# Nanobody substitutions against a nuclear transport factor 2 family protein

The target is a nuclear transport factor 2 family protein from Mycobacteroides abscessus.

Target sequence: MAALVPPLLASCAPRLSPEEEVRRDFDKRVEAYNAGDLARYNSFLCPSFISAINNSGLNTEPEKNLKDGLAAKGKLVVAGFDQVNISGDTATANVLLEYEKISTDVSYHPVMMTFKRANGTWKQCQI

Starting nanobody, numbered sequentially along the chain: QVKLEESGGGLVQAGRSLRLSCAASEHTFSLFAMGWFRQAPGKERESVAVISSSGSKTSYADSVKGRFTISRDNAKKTLYLQMNSLKPEDTAVYYCAALDDGSFDVVSWGQGTQVTVSS

Predicted structure:
Amino acid sequence: MAALVPPLLASCAPRLSPEEEVRRDFDKRVEAYNAGDLARYNSFLCPSFISAINNSGLNTEPEKNLKDGLAAKGKLVVAGFDQVNISGDTATANVLLEYEKISTDVSYHPVMMTFKRANGTWKQCQI
Amino acid sequence: QVKLEESGGGLVQAGRSLRLSCAASEHTFSLFAMGWFRQAPGKERESVAVISSSGSKTSYADSVKGRFTISRDNAKKTLYLQMNSLKPEDTAVYYCAALDDGSFDVVSWGQGTQVTVSS
């Protein structure tokens, strides 16, 4: 009896649940942030979110902001991701973000985030 | 832990002023952008004003421009919102928030303070 083991787990992985897809896409967004890859980071945001950030007037130097933040606080870490609720193409999750260079004695409370699925990707649409 | 506590809310007549304060408990206050948000009954939470970590840049919702002023004192770890010429439409729970200045994710919310503006 030959075992039918997929040759590569990543290439043969079962279809993710919607909840797992939300987490996957959020993790990819954090990876892009930590790599300083602004174009890839923006691909995980809805146009409405990008417009809100740009209209804020605070993001006039987005590459500098990203680099300065990484230098001052360290890499962004997903310390919690739970209470994922899916409703069609909309999702919410409670997300706890922490920073590599900020002491573990400084903890944050989870923040509810909202996502919308577009073109196969769960994107953040609201602050 | 970054704990944010709002104060200064209350009942006020239209045309009058209020000053909101938000006290942070952590020395890392100066590493975050900060914002004031509000939520009126039956409405989604909306951004009111945002200020950069250094305090050098500010942004306001169109509905409050010229009436509200956001400021911060990093030495006192305190965020402020001066609200002048208040209107009944400004009635809401006002929340202080700490934001990542690269991603603009909110990383902490206060519990909120009620502002009620009577005609």

All structures and binding outcomes described here come from prediction rather than measurement.

## G to A at position 102

In the starting nanobody, the first reference, G102 of CDR3 only grazes target Y33, N65 and L66. With alanine, predicted affinity improves, and this design becomes the reference. The added methyl group rests against target N65 and L66, probably filling a small space that glycine leaves empty.

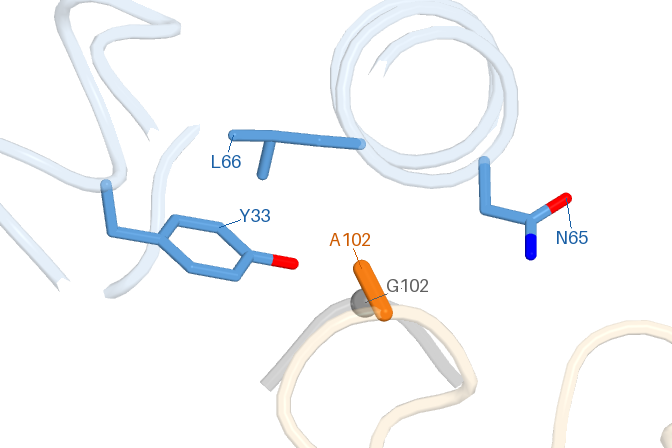
G to A at binder position 102, with the old residue in gray, the new in orange, and target Y33, N65 and L66 in blue. These views use one predicted model apiece and draw its polar contacts as dashes; the description keeps to bonds found in a majority of the models.

## V to E at position 107

V107 in CDR3 lies against the target's strand residues L97 and Y99. Of the reference and the glutamate design, the better predicted binder is the reference. Glutamate keeps the contact with target Y99 but loses L97, suggesting a cost in nonpolar packing.

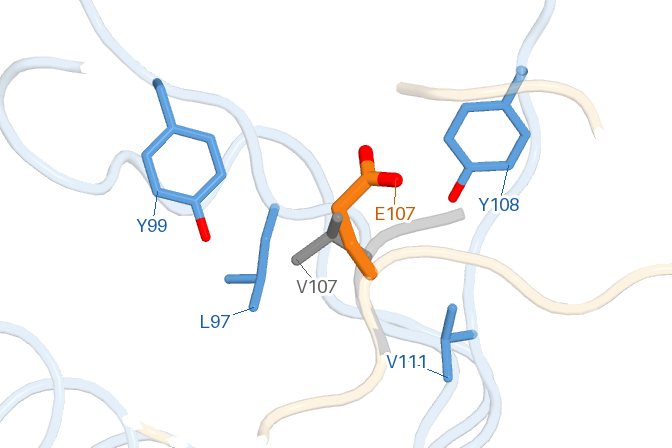
V to E at binder position 107, with target L97, Y99, Y108 and V111.

## T to S at position 58

T58 in CDR2 has marginal contact with target S56 and L58. In short, serine likely leaves binding unchanged, and the reference stays. It brushes the same residues, so the threonine methyl group appears to contribute little.

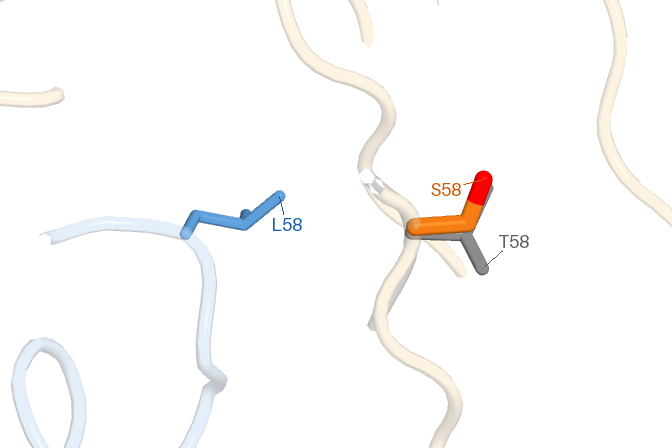
T to S at binder position 58, beside target L58.

## S to R at position 103

S103 in CDR3 sits against target Y41. Arginine leaves the nanobody a far weaker predicted binder. It touches both Y33 and Y41 of the target, but fitting a long, charged side chain beside these helix residues may cost more than the added contact returns.

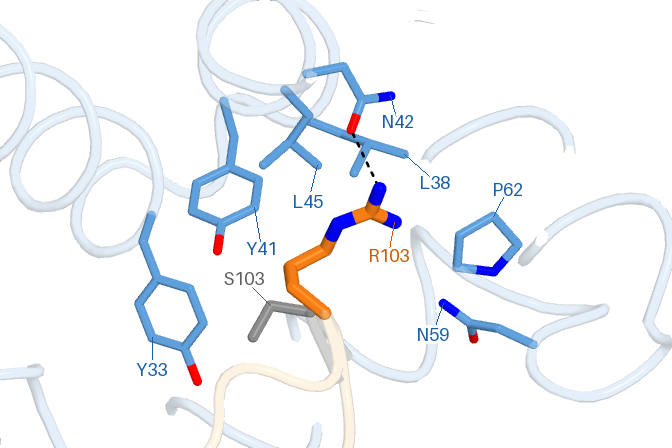
S to R at binder position 103, with target residues including Y33, L38 and Y41.

## D to Y at position 100

D100 in CDR3 hydrogen-bonds to target Y33 and Y99 and also rests against Y33. The tyrosine design's predicted affinity falls far below that of the reference. No reliable binding arrangement emerges, so its contacts are unknown. A bulky ring plausibly cannot replace a compact carboxylate between the two target tyrosines.

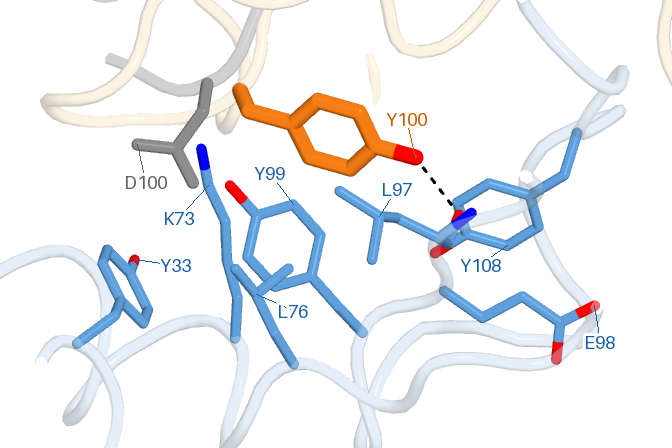
D to Y at binder position 100, with target residues including Y33, K73 and Y99.

## D to L at position 105

The binder's D105, in CDR3, forms a salt bridge with target R29 and a hydrogen bond with target Q124. The leucine design is a stronger predicted binder and becomes the reference. Leucine trades those polar links for packing against target F26, R29, L97 and M113. This largely nonpolar patch apparently suits a hydrophobic side chain better than a charged partner for R29.

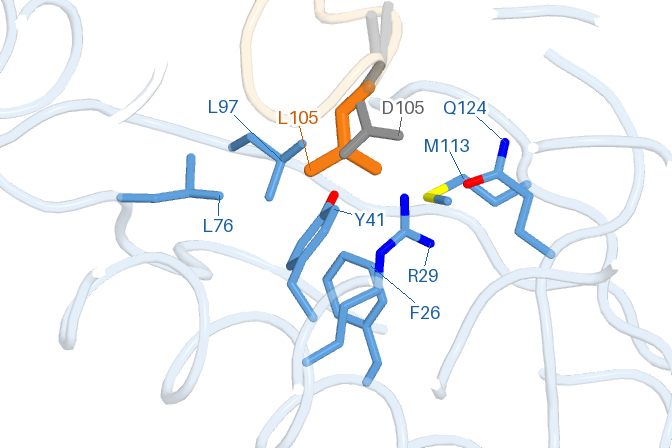
D to L at binder position 105, with target residues including F26, R29, L97, M113 and Q124.

## I to W at position 51

I51 in CDR2 only skims target L58. With tryptophan, predicted affinity shows no real departure from the reference, which is retained. The larger side chain finds no stable contact with the target, which may explain why its bulk brings no benefit.

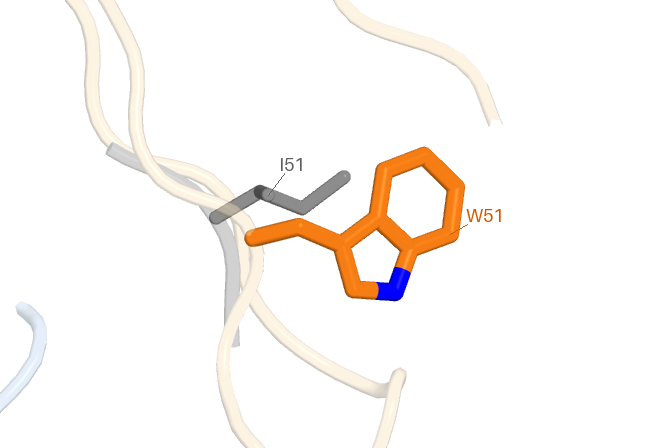
I to W at binder position 51, with no target residue near enough to draw.

## T to D at position 28

T28 in CDR1 contacts I102 in a target loop. Neither the aspartate design nor the reference is predicted to bind appreciably better, so threonine stays. Aspartate keeps the same contact, suggesting that this position tolerates a charge.

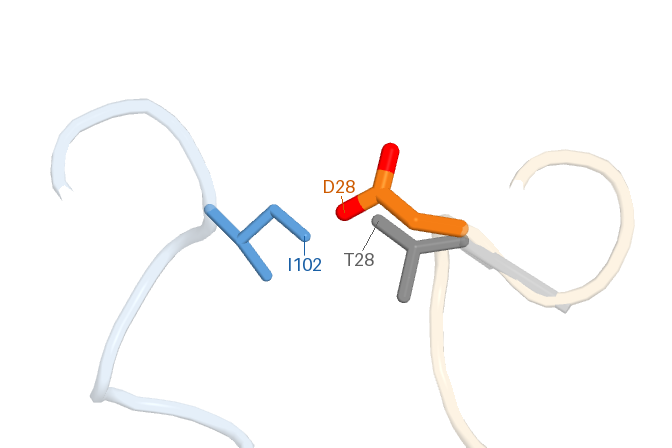
T to D at binder position 28, beside target I102.

## E to S at position 26

E26 in CDR1 lies near the target's D105, which is also negatively charged. The likely result of serine is no change in binding, and it is not carried forward. It removes the like-charge pairing and makes no steady target contact, so any repulsion is probably mild.

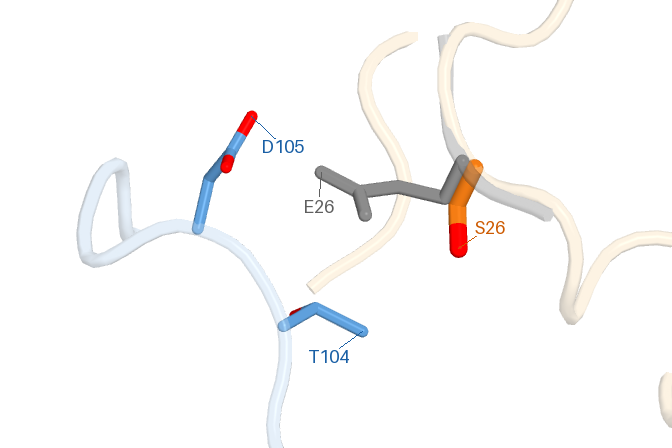
E to S at binder position 26, with target T104 and D105.

## L to T at position 105

The binder's L105 nestles against target F26, R29, L97 and M113. Threonine leaves the nanobody a weaker predicted binder. It hydrogen-bonds to target Y41 but gives up the leucine's packing. As with aspartate, a polar link seems a poor exchange for covering this patch.

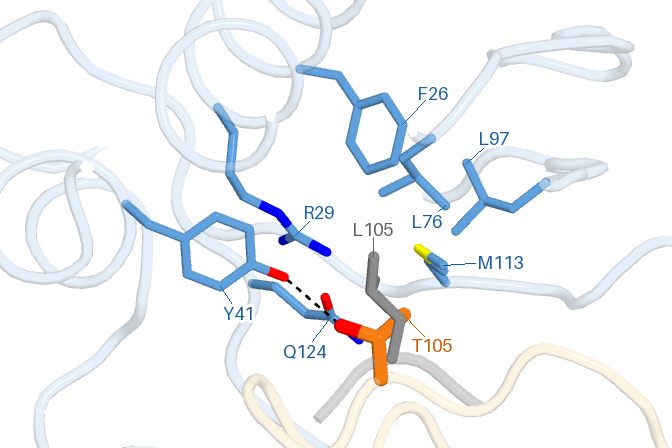
L to T at binder position 105, with target residues including F26, R29, Y41, L97 and M113.

## V to D at position 107

In the current reference, binder V107 lies against target Y99. The aspartate design's predicted affinity stays about level, and valine is kept. Aspartate only brushes target Y99 and V111, while binder V106 gains contact with V111. The contrast with glutamate may reflect the changed reference, in which V107 no longer has packing with target L97 to lose.

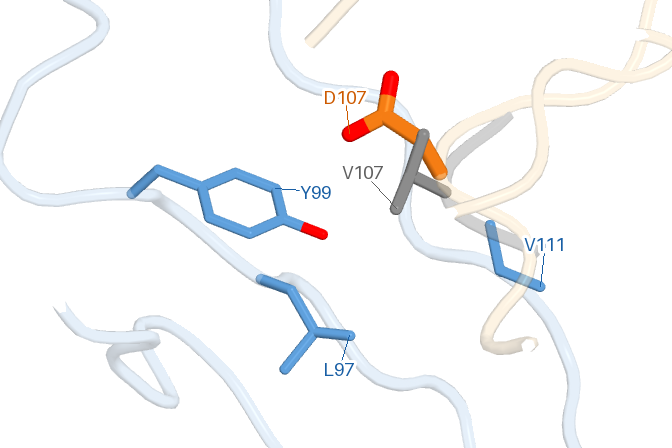
V to D at binder position 107, with target L97, Y99 and V111.

## S to N at position 59

S59 in CDR2 hydrogen-bonds to the backbone of target N55 and touches target S56. The asparagine design is essentially no different in predicted binding and is not adopted. It keeps the S56 contact without the hydrogen bond, which suggests that this bond is dispensable.

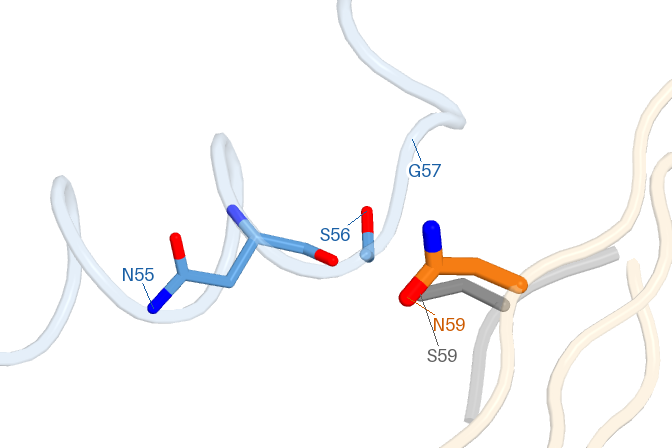
S to N at binder position 59, with target N55, S56 and G57.

## L to G at position 105

Binder L105 covers the patch formed by target F26, R29, L97 and M113. With glycine, predicted affinity declines steeply from the reference. The nanobody can no longer be placed on the target with confidence. Loss of the hydrophobic side chain is the likely cause, perhaps compounded by a more flexible CDR3.

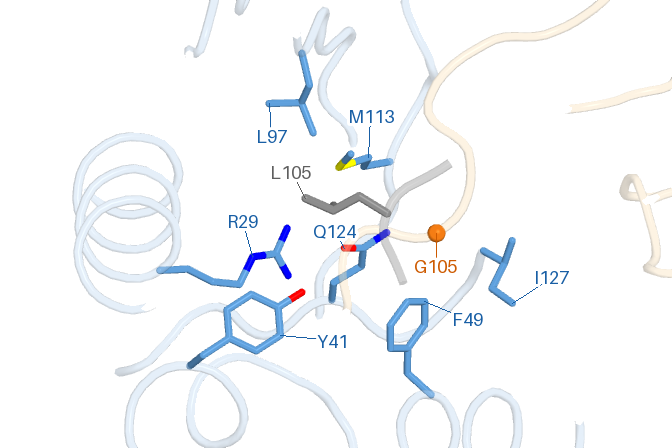
L to G at binder position 105, with target residues including R29, L97 and M113.

## A to L at position 102

Binder A102 fits against target N65 and L66. Between the leucine design and the reference, the reference is by far the better predicted binder. Leucine reaches target Y33, L38, Y41, P62 and L66, and its backbone hydrogen-bonds to target N59. Elsewhere, binder K57 and S59 lose their hydrogen bonds to target T60 and N55. The site seems to accommodate a methyl group, whereas a larger side chain may shift the binder.

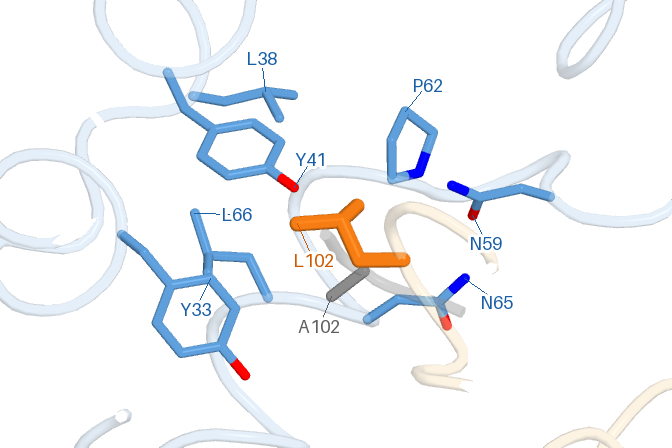
A to L at binder position 102, with target residues including Y33, Y41, P62, N65 and L66.

## S to Y at position 52

S52 in CDR2 makes only glancing contact with target L58. In brief, tyrosine is predicted to worsen binding. It lies against target L58 and hydrogen-bonds both to that residue's backbone and to target N65. These added contacts do not explain the decline.

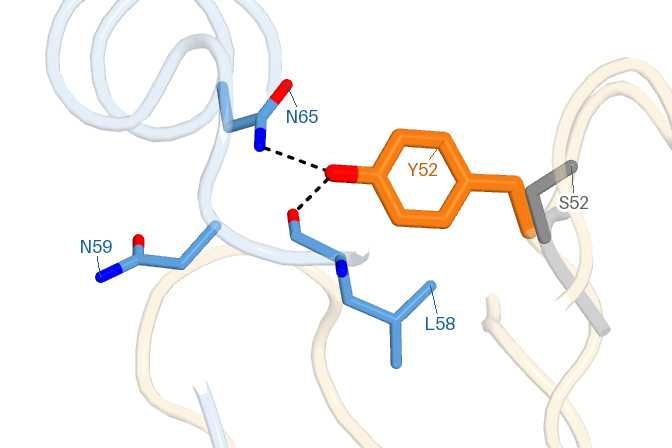
S to Y at binder position 52, with target L58, N59 and N65.

## S to G at position 59

Binder S59 still touches target S56 and hydrogen-bonds to the backbone of target N55. Glycine makes the nanobody a stronger predicted binder, and this design becomes the reference. G59 forms a backbone-to-backbone hydrogen bond with target S56. Having no side chain may allow a closer fit than either serine or asparagine permits.

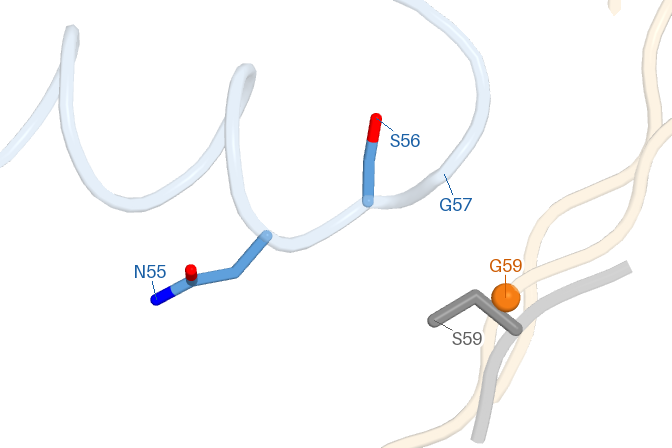
S to G at binder position 59, with target N55, S56 and G57.

## The combined substitutions at positions 59, 102 and 105

The best design carries G to A at position 102, D to L at position 105 and S to G at position 59. It is predicted to bind far better than the starting nanobody, and its interface is modelled with confidence.

Final sequence: QVKLEESGGGLVQAGRSLRLSCAASEHTFSLFAMGWFRQAPGKERESVAVISSSGSKTGYADSVKGRFTISRDNAKKTLYLQMNSLKPEDTAVYYCAALDDASFLVVSWGQGTQVTVSS

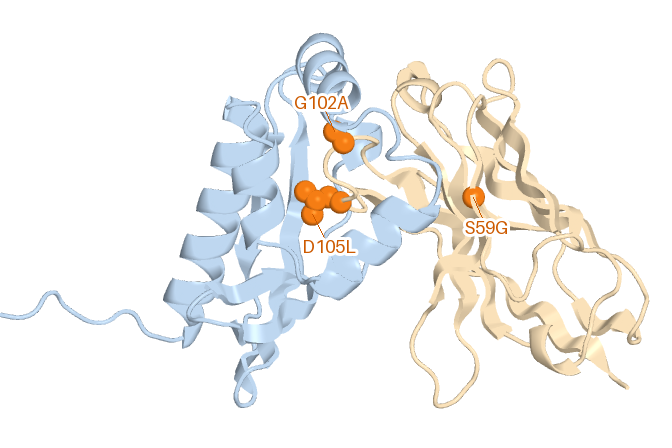
The whole final complex, with the target in pale blue, the binder in pale orange and the substituted positions as orange spheres.

The predictions favor an interface carried by CDR3. Binder position 105 does best with a hydrophobic side chain, leucine, against target F26, R29, L97 and M113, and position 102 with a small one, alanine, against target N65 and L66. Compact polar residues suit positions 100 and 103: D100 hydrogen-bonds to target Y33 and Y99 and pairs with target K73, while S103 meets target Y33 and Y41. Binder F104 contacts target F49, I53, L58 and N59, although no substitution tests it. In CDR2, glycine is preferred at position 59, where the two backbones meet.

The predictions disfavor the bulky replacements tried at binder positions 52, 100, 102 and 103, polar residues or glycine at 105, and glutamate at 107 in the one background tested. The substitutions at 26, 28, 51 and 58 make little difference. Overall, the modelled target favors side chains matched in size and polarity to each site over those that simply touch more of its surface.